# Side-chain changes at a nanobody interface with tropinone reductase I

The target is tropinone reductase I from Pentapetalae.

Target sequence, possibly a single domain: MAEAKINLGDRWSLKGLTALVTGGSRGIGHAIVEELARSGAVVHTCSRSQRDLHERLLEWESKGLKVTGSVCDLISRDEREKLMETVSSAFDGKLNILVSLAPY

Starting nanobody, numbered sequentially along the chain: EVQLVESGGGLVQAGESLRLSCAASGSVSFNPHVGWYRQPPGKQREGVAAIDPDGMPYYAESVKGRFAISKANAKNTVYLQMNSLRPEDTAVYYCKVMRGLRDYWGQGTQVTVSS

Here is the predicted structure of the unmutated complex.
């Protein structure tokens, strides 16, 4: 289920904003990552699949999009905590947008 | 505020190896991203290898098994070991660091692989 905390409207650039998109390596998560990054956000995403995640990261990087990612099984509390530590470190403690997807 | 200097490029024959280095000036973390990119003649810049925030390297399919990325944090340096080079690996190679919300790029080093 997708959850978005901030809606900045279509006219506004997301430059200078940070986003976490869980489950961004495929499907609607993939599309959301691309759209946020094209709008200027710096995006972190995650996936259970290292292979899928790394393929997407290279794709986005080749398009000039500012996307990073880490492997995370969202069912695991320890891995969710590590994800949030990674995001906090990468974004200097500033997360503006959270899109929480839980594909099963 | 961050300067990146690539070195180690050159002219080699197919099948040979090169090791590229990217030295970062100043106090820099390679988190959340450090990577190598290349621009072949007449083509778009493409991702080659990178290290994610968990320290896990990843590679373009075309270089898997031949290239290895590593970093030496104490030296503020990231490396790209390129083995079994092919003529299609000919490109200008760039390192990139993402720090804060900005990308920092090196000036590039030429790698030319002749058959």
């Amino acid at each position: 289920m997708a959850e978005a905390k901030i809606n900045l409207g279509d006219r506004w650039s997301l430059k200078g904003l940070t986003a976490l998109v869980t489950g961004g390596s495929r499907g609607i998560g993939h599309a959301i990552v691309e759209e946020l990054a094209r709008s200027g956000a710096v995006v972190h995403t995650c996936s259970r699949s290292q292979r899928d995640l790394h393929e997407r990261l290279l794709e986005w990087e080749s398009k000039g999009l500012k996307v990073t990612g880490s492997v995370c099984d969202l069912i695991s509390r320890d891995e969710r905590e590590k994800l949030m530590e990674t995001v906090s470190s990468a974004f200097d403690g500033k997360l503006n947008i959270l899109v929480s997807l839980a594909p099963y | 505020e961050v300067q990146l200097v690539e070195s180690g490029g050159g002219l080699v024959q197919a099948g040979e190896s090169l090791r590229l280095s990217c030295a970062a000036s100043g106090s820099v973390s390679f988190n959340p991203h450090v990577g190598w990119y290349r621009q072949p003649p007449g083509k778009q810049r493409e991702g080659v290898a990178a290290i994610d925030p968990d320290g896990m390297p990843y590679y373009a399919e075309s270089v898997k098994g031949r290239f290895a990325i590593s970093k030496a944090n104490a030296k503020n340096t990231v490396y790209l070991q390129m083995n079994s080079l092919r003529p299609e690996d000919t490109a200008v190679y760039y390192c990139k660091v993402m720090r804060g919300l900005r990308d920092y790029w090196g000036q590039g080093t030429q790698v030319t692989v002749s058959s």

All structures and outcomes here come from computed predictions, and none has been measured.

## Binder loops facing target Lys66, Thr68 and Lys82

The first mutant has aspartate in place of the binder's Arg102, a CDR3 residue that only grazes target Lys66. The change is predicted to be very harmful, and the starting nanobody remains the working design. No reliable binding pose emerges. An acid might be expected to suit a nearby lysine, so the local contact does not explain the result.

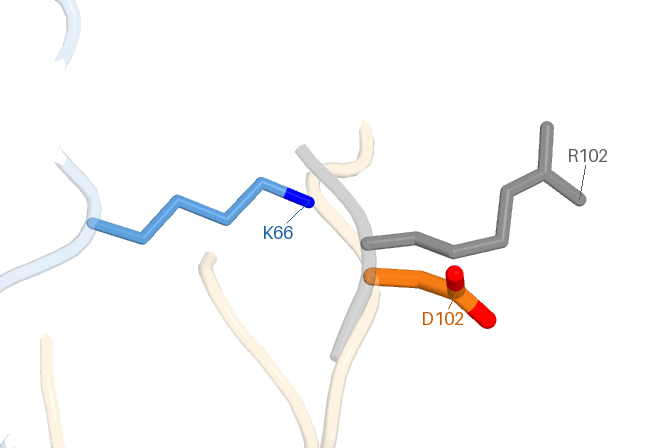
Aspartate in place of binder Arg102 near target Lys66, with the old side chain gray, the new one orange and the target blue. Throughout, dashed lines are the polar contacts of just the one model drawn; the text follows the consensus of the predictions, so the two can differ.

Arginine in place of Asp54 alters a CDR2 residue that forms a salt bridge with target Lys82. This is predicted to diminish binding sharply, and the mutant cannot be placed on the target with confidence. The charge reversal probably turns an attraction to the lysine into a repulsion.

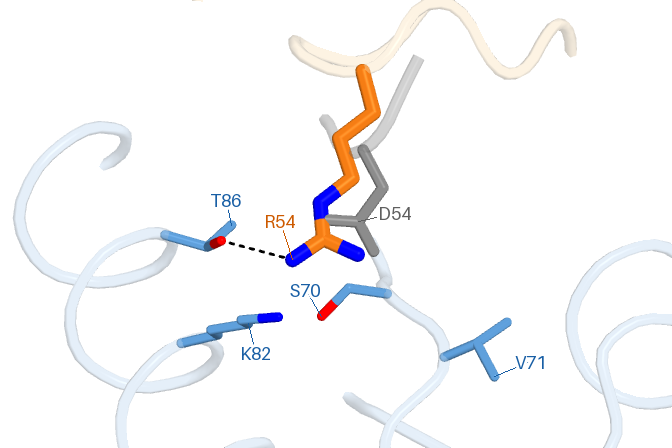
Arginine in place of binder Asp54, with target Ser70, Val71, Lys82 and Thr86.

The next mutant combines leucine in place of Pro32, serine in place of Pro53 and valine in place of Met98. In the working design, Pro32 rests on target Thr68 and Ala90, Pro53 on Thr86, and Met98 on Lys66. The modelled interaction gets much weaker, with no dependable pose. Removing both prolines may loosen the loops, but the effects of the individual changes cannot be separated.

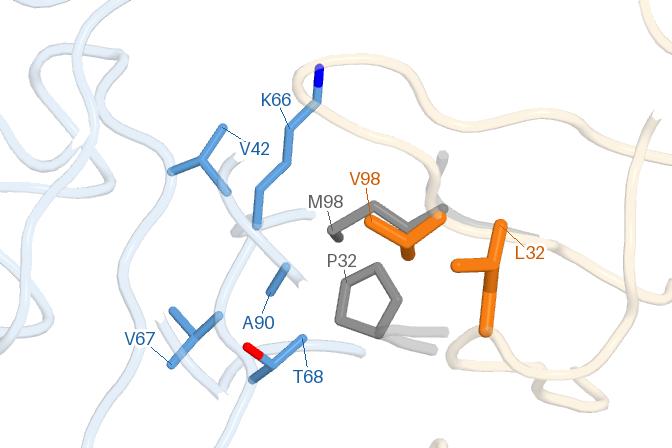
Valine in place of binder Met98 and leucine in place of Pro32, overlaid on the earlier pose beside target Val42, Lys66, Thr68 and Ala90.

Another mutant has tyrosine in place of Pro32, glutamate in place of Asp54 and valine in place of Tyr59. Pro32 lies against target Thr68 and Ala90, Asp54 pairs with Lys82, and Tyr59 in CDR2 brushes Leu58. Together the changes are predicted to destabilize the complex severely. The binding geometry is left uncertain, and although glutamate preserves the negative charge, its extra length or either of the other changes could be responsible.

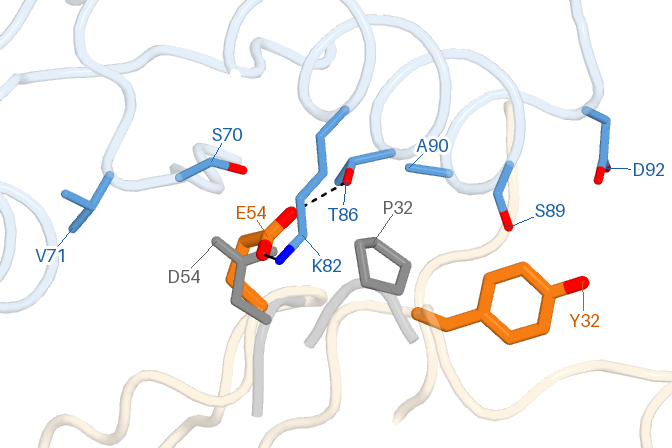
Glutamate in place of binder Asp54 and tyrosine in place of Pro32, with target residues including Lys82, Thr86, Ser89 and Ala90.

Tryptophan in place of Met98 enlarges a CDR3 side chain that lies against target Lys66. The change is predicted to boost binding, and this mutant becomes the working design. The indole ring keeps the contact with Lys66 and also covers target Val42, Val67 and Thr68, suggesting that a broad, flat side chain suits this strand surface.

Elsewhere, binder Pro53 gains contact with target His44 and Thr68, and binder Asn31 adds a hydrogen bond to the backbone of target Ser89. The gain comes even though binder Pro32 leaves Thr68, Asp52 loses its hydrogen bond to target His54, and Asp54 loses its salt bridge.

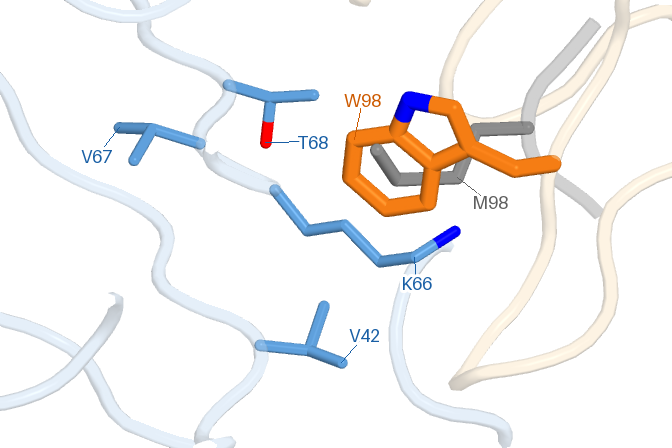
Tryptophan in place of binder Met98, with target Val42, Lys66, Val67 and Thr68.

Asparagine in place of Asp54 removes the charge from a binder residue that now rests on target Ser70. The modelled interaction gets weaker, so aspartate stays. Asparagine only skims target Ser70 and Val71, and binder Asn31 loses its hydrogen bonding to target Ser89. Binder Lys96 moves away from the like charge of target Lys66, which is not enough to compensate. A negative charge at position 54 may be useful even without a direct salt bridge.

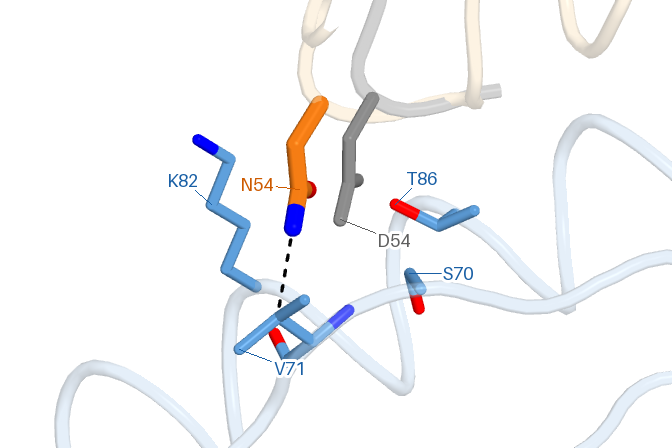
Asparagine in place of binder Asp54, with target Ser70, Val71, Lys82 and Thr86.

## The target's His54 helix and Gly16 loop

Arginine in place of Tyr58 changes a CDR2 residue whose ring lies along target His54, Leu57 and Leu58. The change is predicted to be strongly harmful, and no trustworthy pose remains. This leucine-rich helix face probably suits an aromatic ring much better than a flexible, charged side chain that is costly to remove from water.

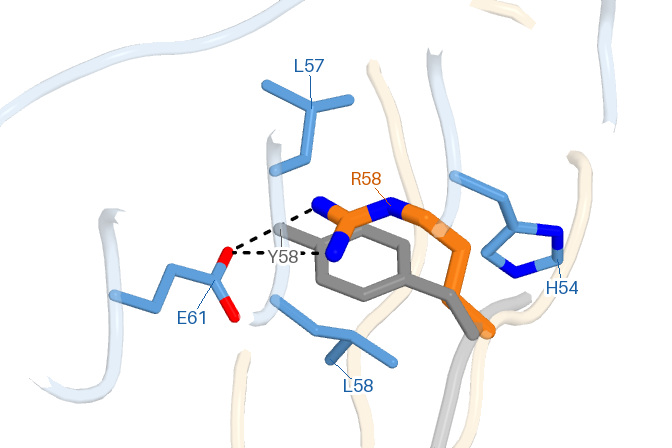
Arginine in place of binder Tyr58, with target His54, Leu57, Leu58 and Glu61.

In CDR3, phenylalanine in place of Leu101 alters the residue that meets the target loop at Lys15 and Gly16. This is predicted to diminish binding and is not kept. The ring retains Gly16 and reaches target Ala41 and Val42 but gives up Lys15, while binder Lys96 again moves away from target Lys66. Extra hydrophobic bulk does not appear to be what this site favors.

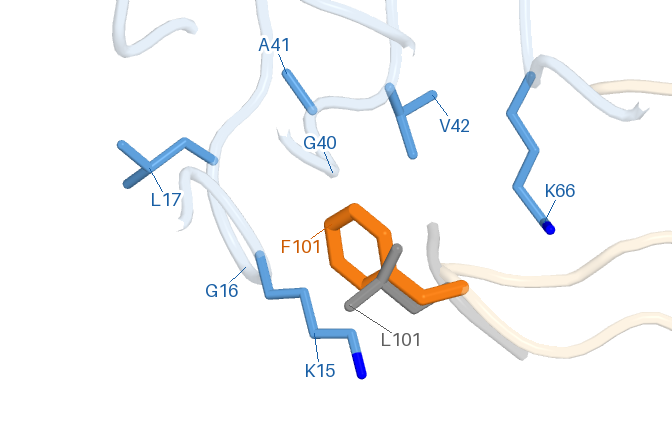
Phenylalanine in place of binder Leu101, with target residues including Lys15, Gly16, Ala41 and Val42.

## The target strand at Thr68 and Gly69

Glutamine in place of Asp52 lengthens and neutralizes a CDR2 side chain that has only slight contact with target His54 and Gly69. The change is predicted to stabilize the complex and joins Trp98 in the working design. Gln52 lies against target Leu57 and Thr68 and forms a hydrogen bond with the backbone of Gly69. Binder His33 also gains contact with Thr68, and Pro53 with target Ala90. The likely explanation is that the longer side chain reaches the strand with an amide, which can both donate and accept hydrogen bonds.

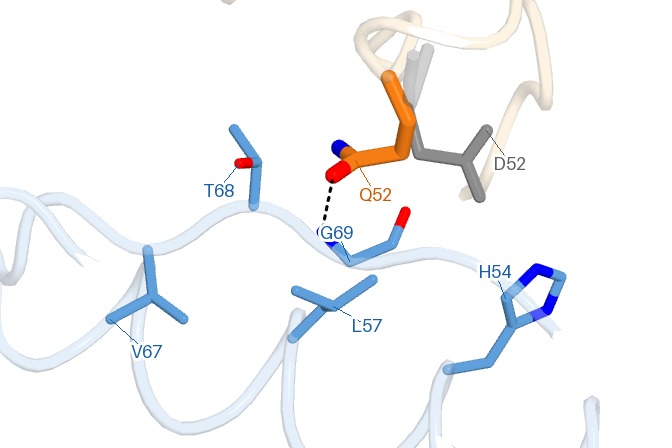
Glutamine in place of binder Asp52, with target His54, Leu57, Val67, Thr68 and Gly69.

The next mutant carries threonine in place of His33, phenylalanine in place of Pro53 and histidine in place of Leu101. Beforehand, His33 in CDR1 touches target Thr68, Pro53 touches His44, Thr68, Thr86 and Ala90, and Leu101 touches Lys15 and Gly16. The modelled interaction gets stronger, and all three changes enter the working design.

Phe53 spans from target Thr68 to the helix bearing Thr86, Ser89 and Ala90. His101 keeps the leucine's contacts, adds target Val42 and hydrogen-bonds to the Gly16 backbone, whereas Thr33 only grazes the target. Binder Tyr58 now leans on target Glu61, and binder Lys96 bonds to that residue's backbone. The binder's own Glu61, in the framework, meets target Arg51. In exchange, binder Asn31 and Pro32 let go of Ser89 and Ala90. The aromatic packing and new backbone bonds are plausible contributors, but no single change can be credited.

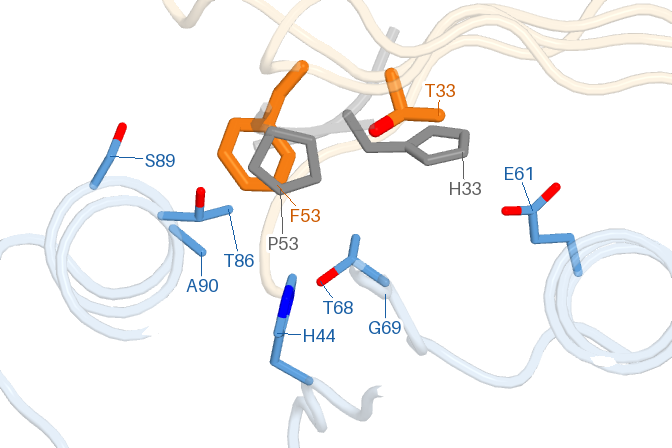
Phenylalanine in place of binder Pro53 and threonine in place of His33, with target residues including Glu61, Thr68, Thr86, Ser89 and Ala90.

## CDR2 and CDR3 at the rim of the interface

Glutamate in place of Arg102 reverses the charge of a binder residue that now has no consistent target contact. This is predicted to diminish binding greatly. The glutamate brushes target Lys66, and binder Arg99 gains a salt bridge with target Asp92. However, binder Lys96 and Trp98 lose target Glu61, and the framework loses target Arg51. Since aspartate also fares badly here, an acid at position 102 may disturb CDR3 indirectly.

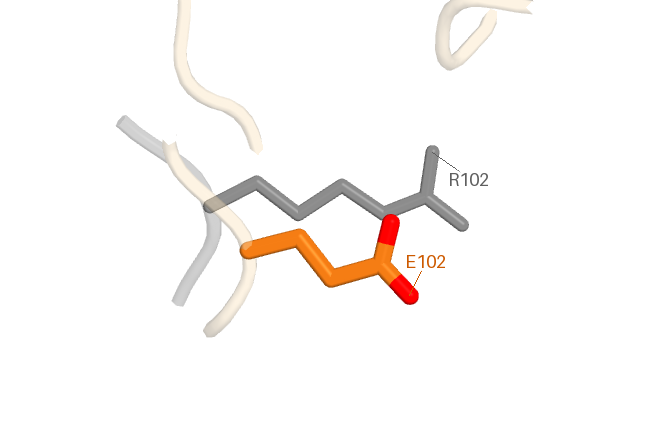
Glutamate in place of binder Arg102, with no target residue near enough to be drawn.

Leucine in place of Met56 introduces a branched side chain where CDR2 rests on target His54. The change is predicted to be very harmful. Leu56 makes no lasting contact with the target, and binder Phe53 loses target Ser89. Methionine's longer, more flexible chain probably reaches the histidine where leucine cannot.

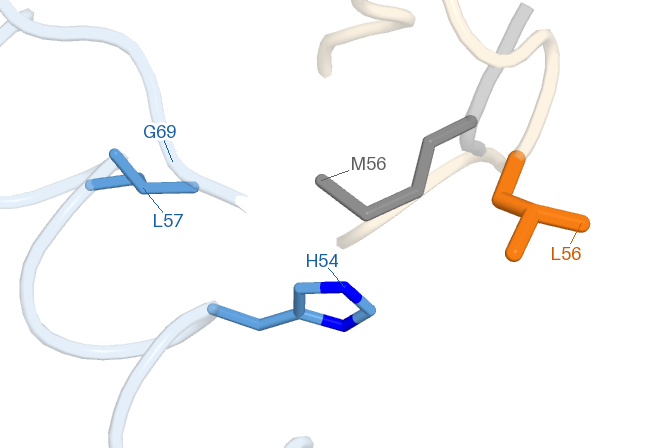
Leucine in place of binder Met56, with target His54, Leu57 and Gly69.

At the neighboring position, lysine in place of Pro57 replaces a binder residue in light contact with target His54. This is predicted to destabilize the complex, so proline stays. Lysine touches His54 just as lightly, and binder Phe53 gains target His44. The contacts of binder Lys96 and Trp98 with target Glu61 disappear, as does the framework contact with Arg51. Proline may help set the loop's shape in this design, though its own contact explains little.

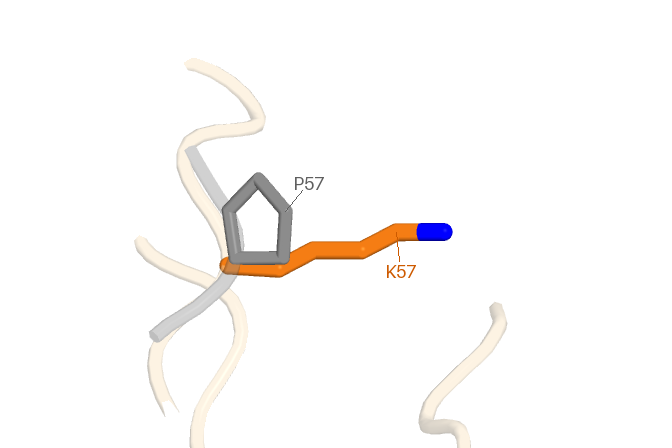
Lysine in place of binder Pro57, with no target residue within drawing range.

## CDR3 and its target neighbors

Lysine in place of Pro57 is next combined with leucine in place of Gly100 and threonine in place of His101. Pro57 skims target His54, Gly100 skims Val42 and Lys66, and His101 sits on Lys15, Gly16 and Val42 with its bond to the Gly16 backbone. The modelled interaction gets far weaker, and the binder has no well-defined pose. Glycine may allow a CDR3 turn that leucine resists, but this mutant does not isolate that change.

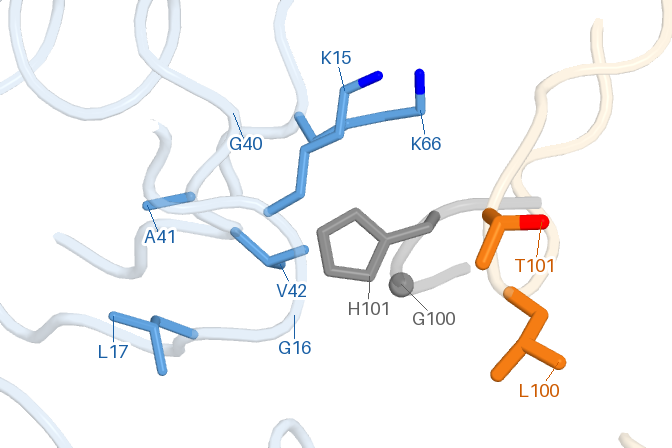
Threonine in place of binder His101 and leucine in place of Gly100, overlaid on the earlier pose beside target Lys15, Gly16, Val42 and Lys66.

Another mutant has isoleucine in place of Asn31, leucine in place of Gly100 and glutamate in place of Arg102. Of these binder residues, only Gly100 has even a light contact, with target Val42 and Lys66. The combination is predicted to be severely harmful. Leu100 merely brushes target Thr18, Val42 and Lys66, Glu102 grazes Lys66, and Ile31 finds no partner. Binder Tyr58 and Lys96 lose their hydrogen bonds to target Glu61, and the framework leaves Arg51. Glu102 is very unfavorable alone and could account for the result.

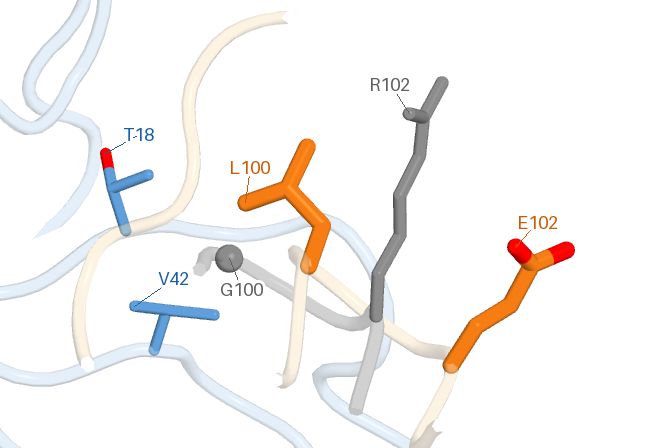
Leucine in place of binder Gly100 and glutamate in place of Arg102, with target Thr18 and Val42.

Serine in place of Arg99 shortens a CDR3 side chain that hydrogen-bonds to the backbone of target Ser89. This is predicted to destabilize the complex greatly. Ser99 has no stable contact and the binder shifts, pulling Phe53 off target Ser89, Trp98 off target Glu61 and the framework off Arg51. Arginine's long reach likely helps fix the binder's orientation.

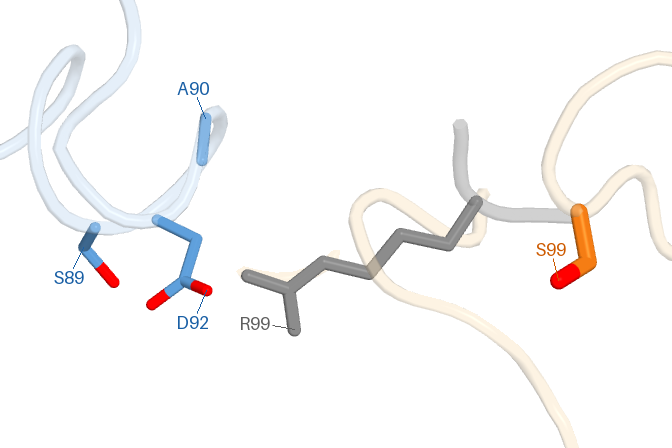
Serine in place of binder Arg99, with target Ser89, Ala90 and Asp92.

A further mutant combines methionine in place of Val34, lysine in place of Pro57 and threonine in place of His101. Val34 in CDR1 has no regular target partner, Pro57 grazes target His54, and His101 engages Lys15, Gly16 and Val42. The set is predicted to be harmless but brings no clear gain, so the working design is unchanged. Met34 stays off the target, Lys57 grazes His54, and Thr101 only skims Gly16, Val42 and Lys66. Histidine's backbone bond thus seems dispensable in this setting. The contacts do not show what offsets Lys57, which is unfavorable alone.

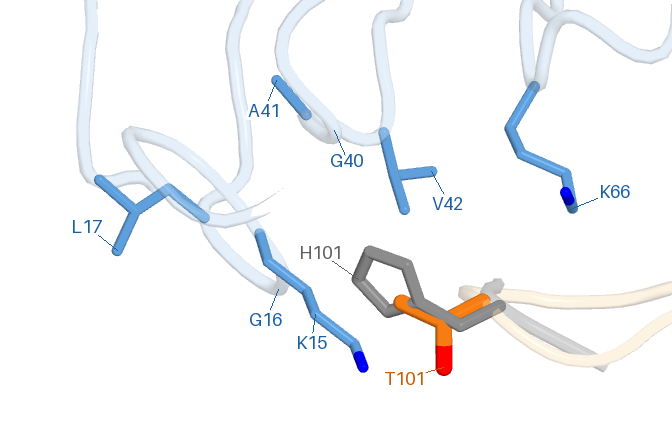
Threonine in place of binder His101, with target residues including Lys15, Gly16, Val42 and Lys66.

Leucine in place of Trp98 puts a smaller side chain where the binder covers target Glu61, Lys66, Val67 and Thr68. The change is predicted to diminish binding drastically, and no reliable pose is found. Together with the earlier comparison against methionine, this suggests that the site depends on the breadth of the indole as well as its hydrophobicity.

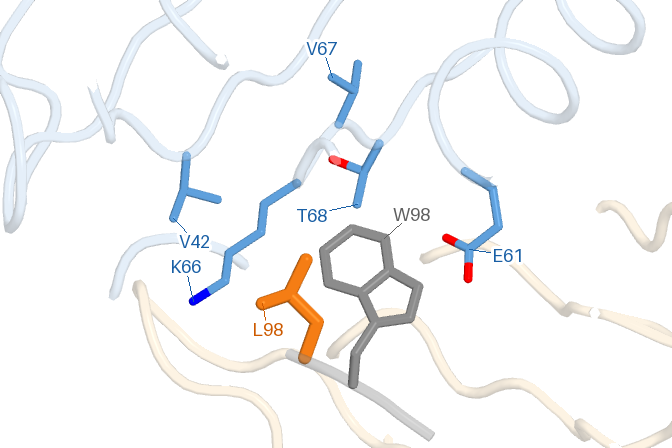
Leucine in place of binder Trp98, with target Val42, Glu61, Lys66, Val67 and Thr68.

## The whole interface

The best design has threonine in place of His33, glutamine in place of Asp52, phenylalanine in place of Pro53, tryptophan in place of Met98 and histidine in place of Leu101. Its modelled interaction is far stronger than that of the starting nanobody, and its interface is predicted with confidence.

Final sequence: EVQLVESGGGLVQAGESLRLSCAASGSVSFNPTVGWYRQPPGKQREGVAAIQFDGMPYYAESVKGRFAISKANAKNTVYLQMNSLRPEDTAVYYCKVWRGHRDYWGQGTQVTVSS

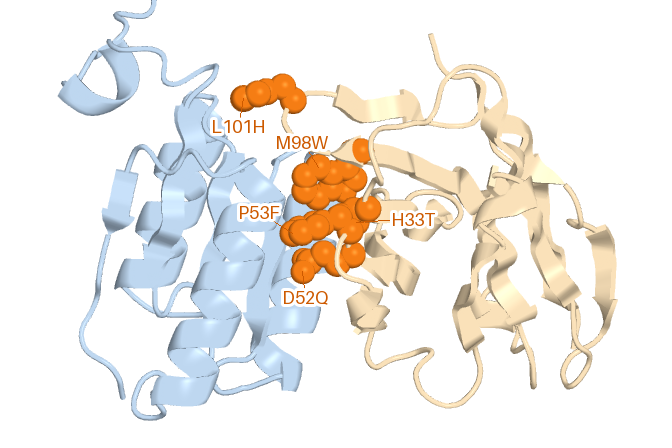
The whole final complex, with the target pale blue, the binder pale orange and the side chains that differ from the start as orange spheres.

The predictions favor a binder that covers this target with aromatic side chains: tryptophan at position 98 over target Lys66 to Thr68, and tyrosine at 58 along the His54 helix. Phenylalanine at 53 and histidine at 101 also fit, although they are supported only as a group with Thr33.

They also favor side chains with reach. Binder Gln52 and Arg99 bond to the target backbone at Gly69 and Ser89, and Met56 extends to target His54. In the model, binder Tyr37 and Lys96 hold target Glu61, and binder Asp103 pairs with target Lys66, but no mutant tests these positions.

The predictions disfavor an acid at binder position 102, arginine or asparagine at 54, arginine at 58, phenylalanine at 101, lysine alone at 57, and shorter side chains at 56, 98 and 99. With less certainty, they favor keeping Pro32 and Gly100, which are replaced only alongside other changes.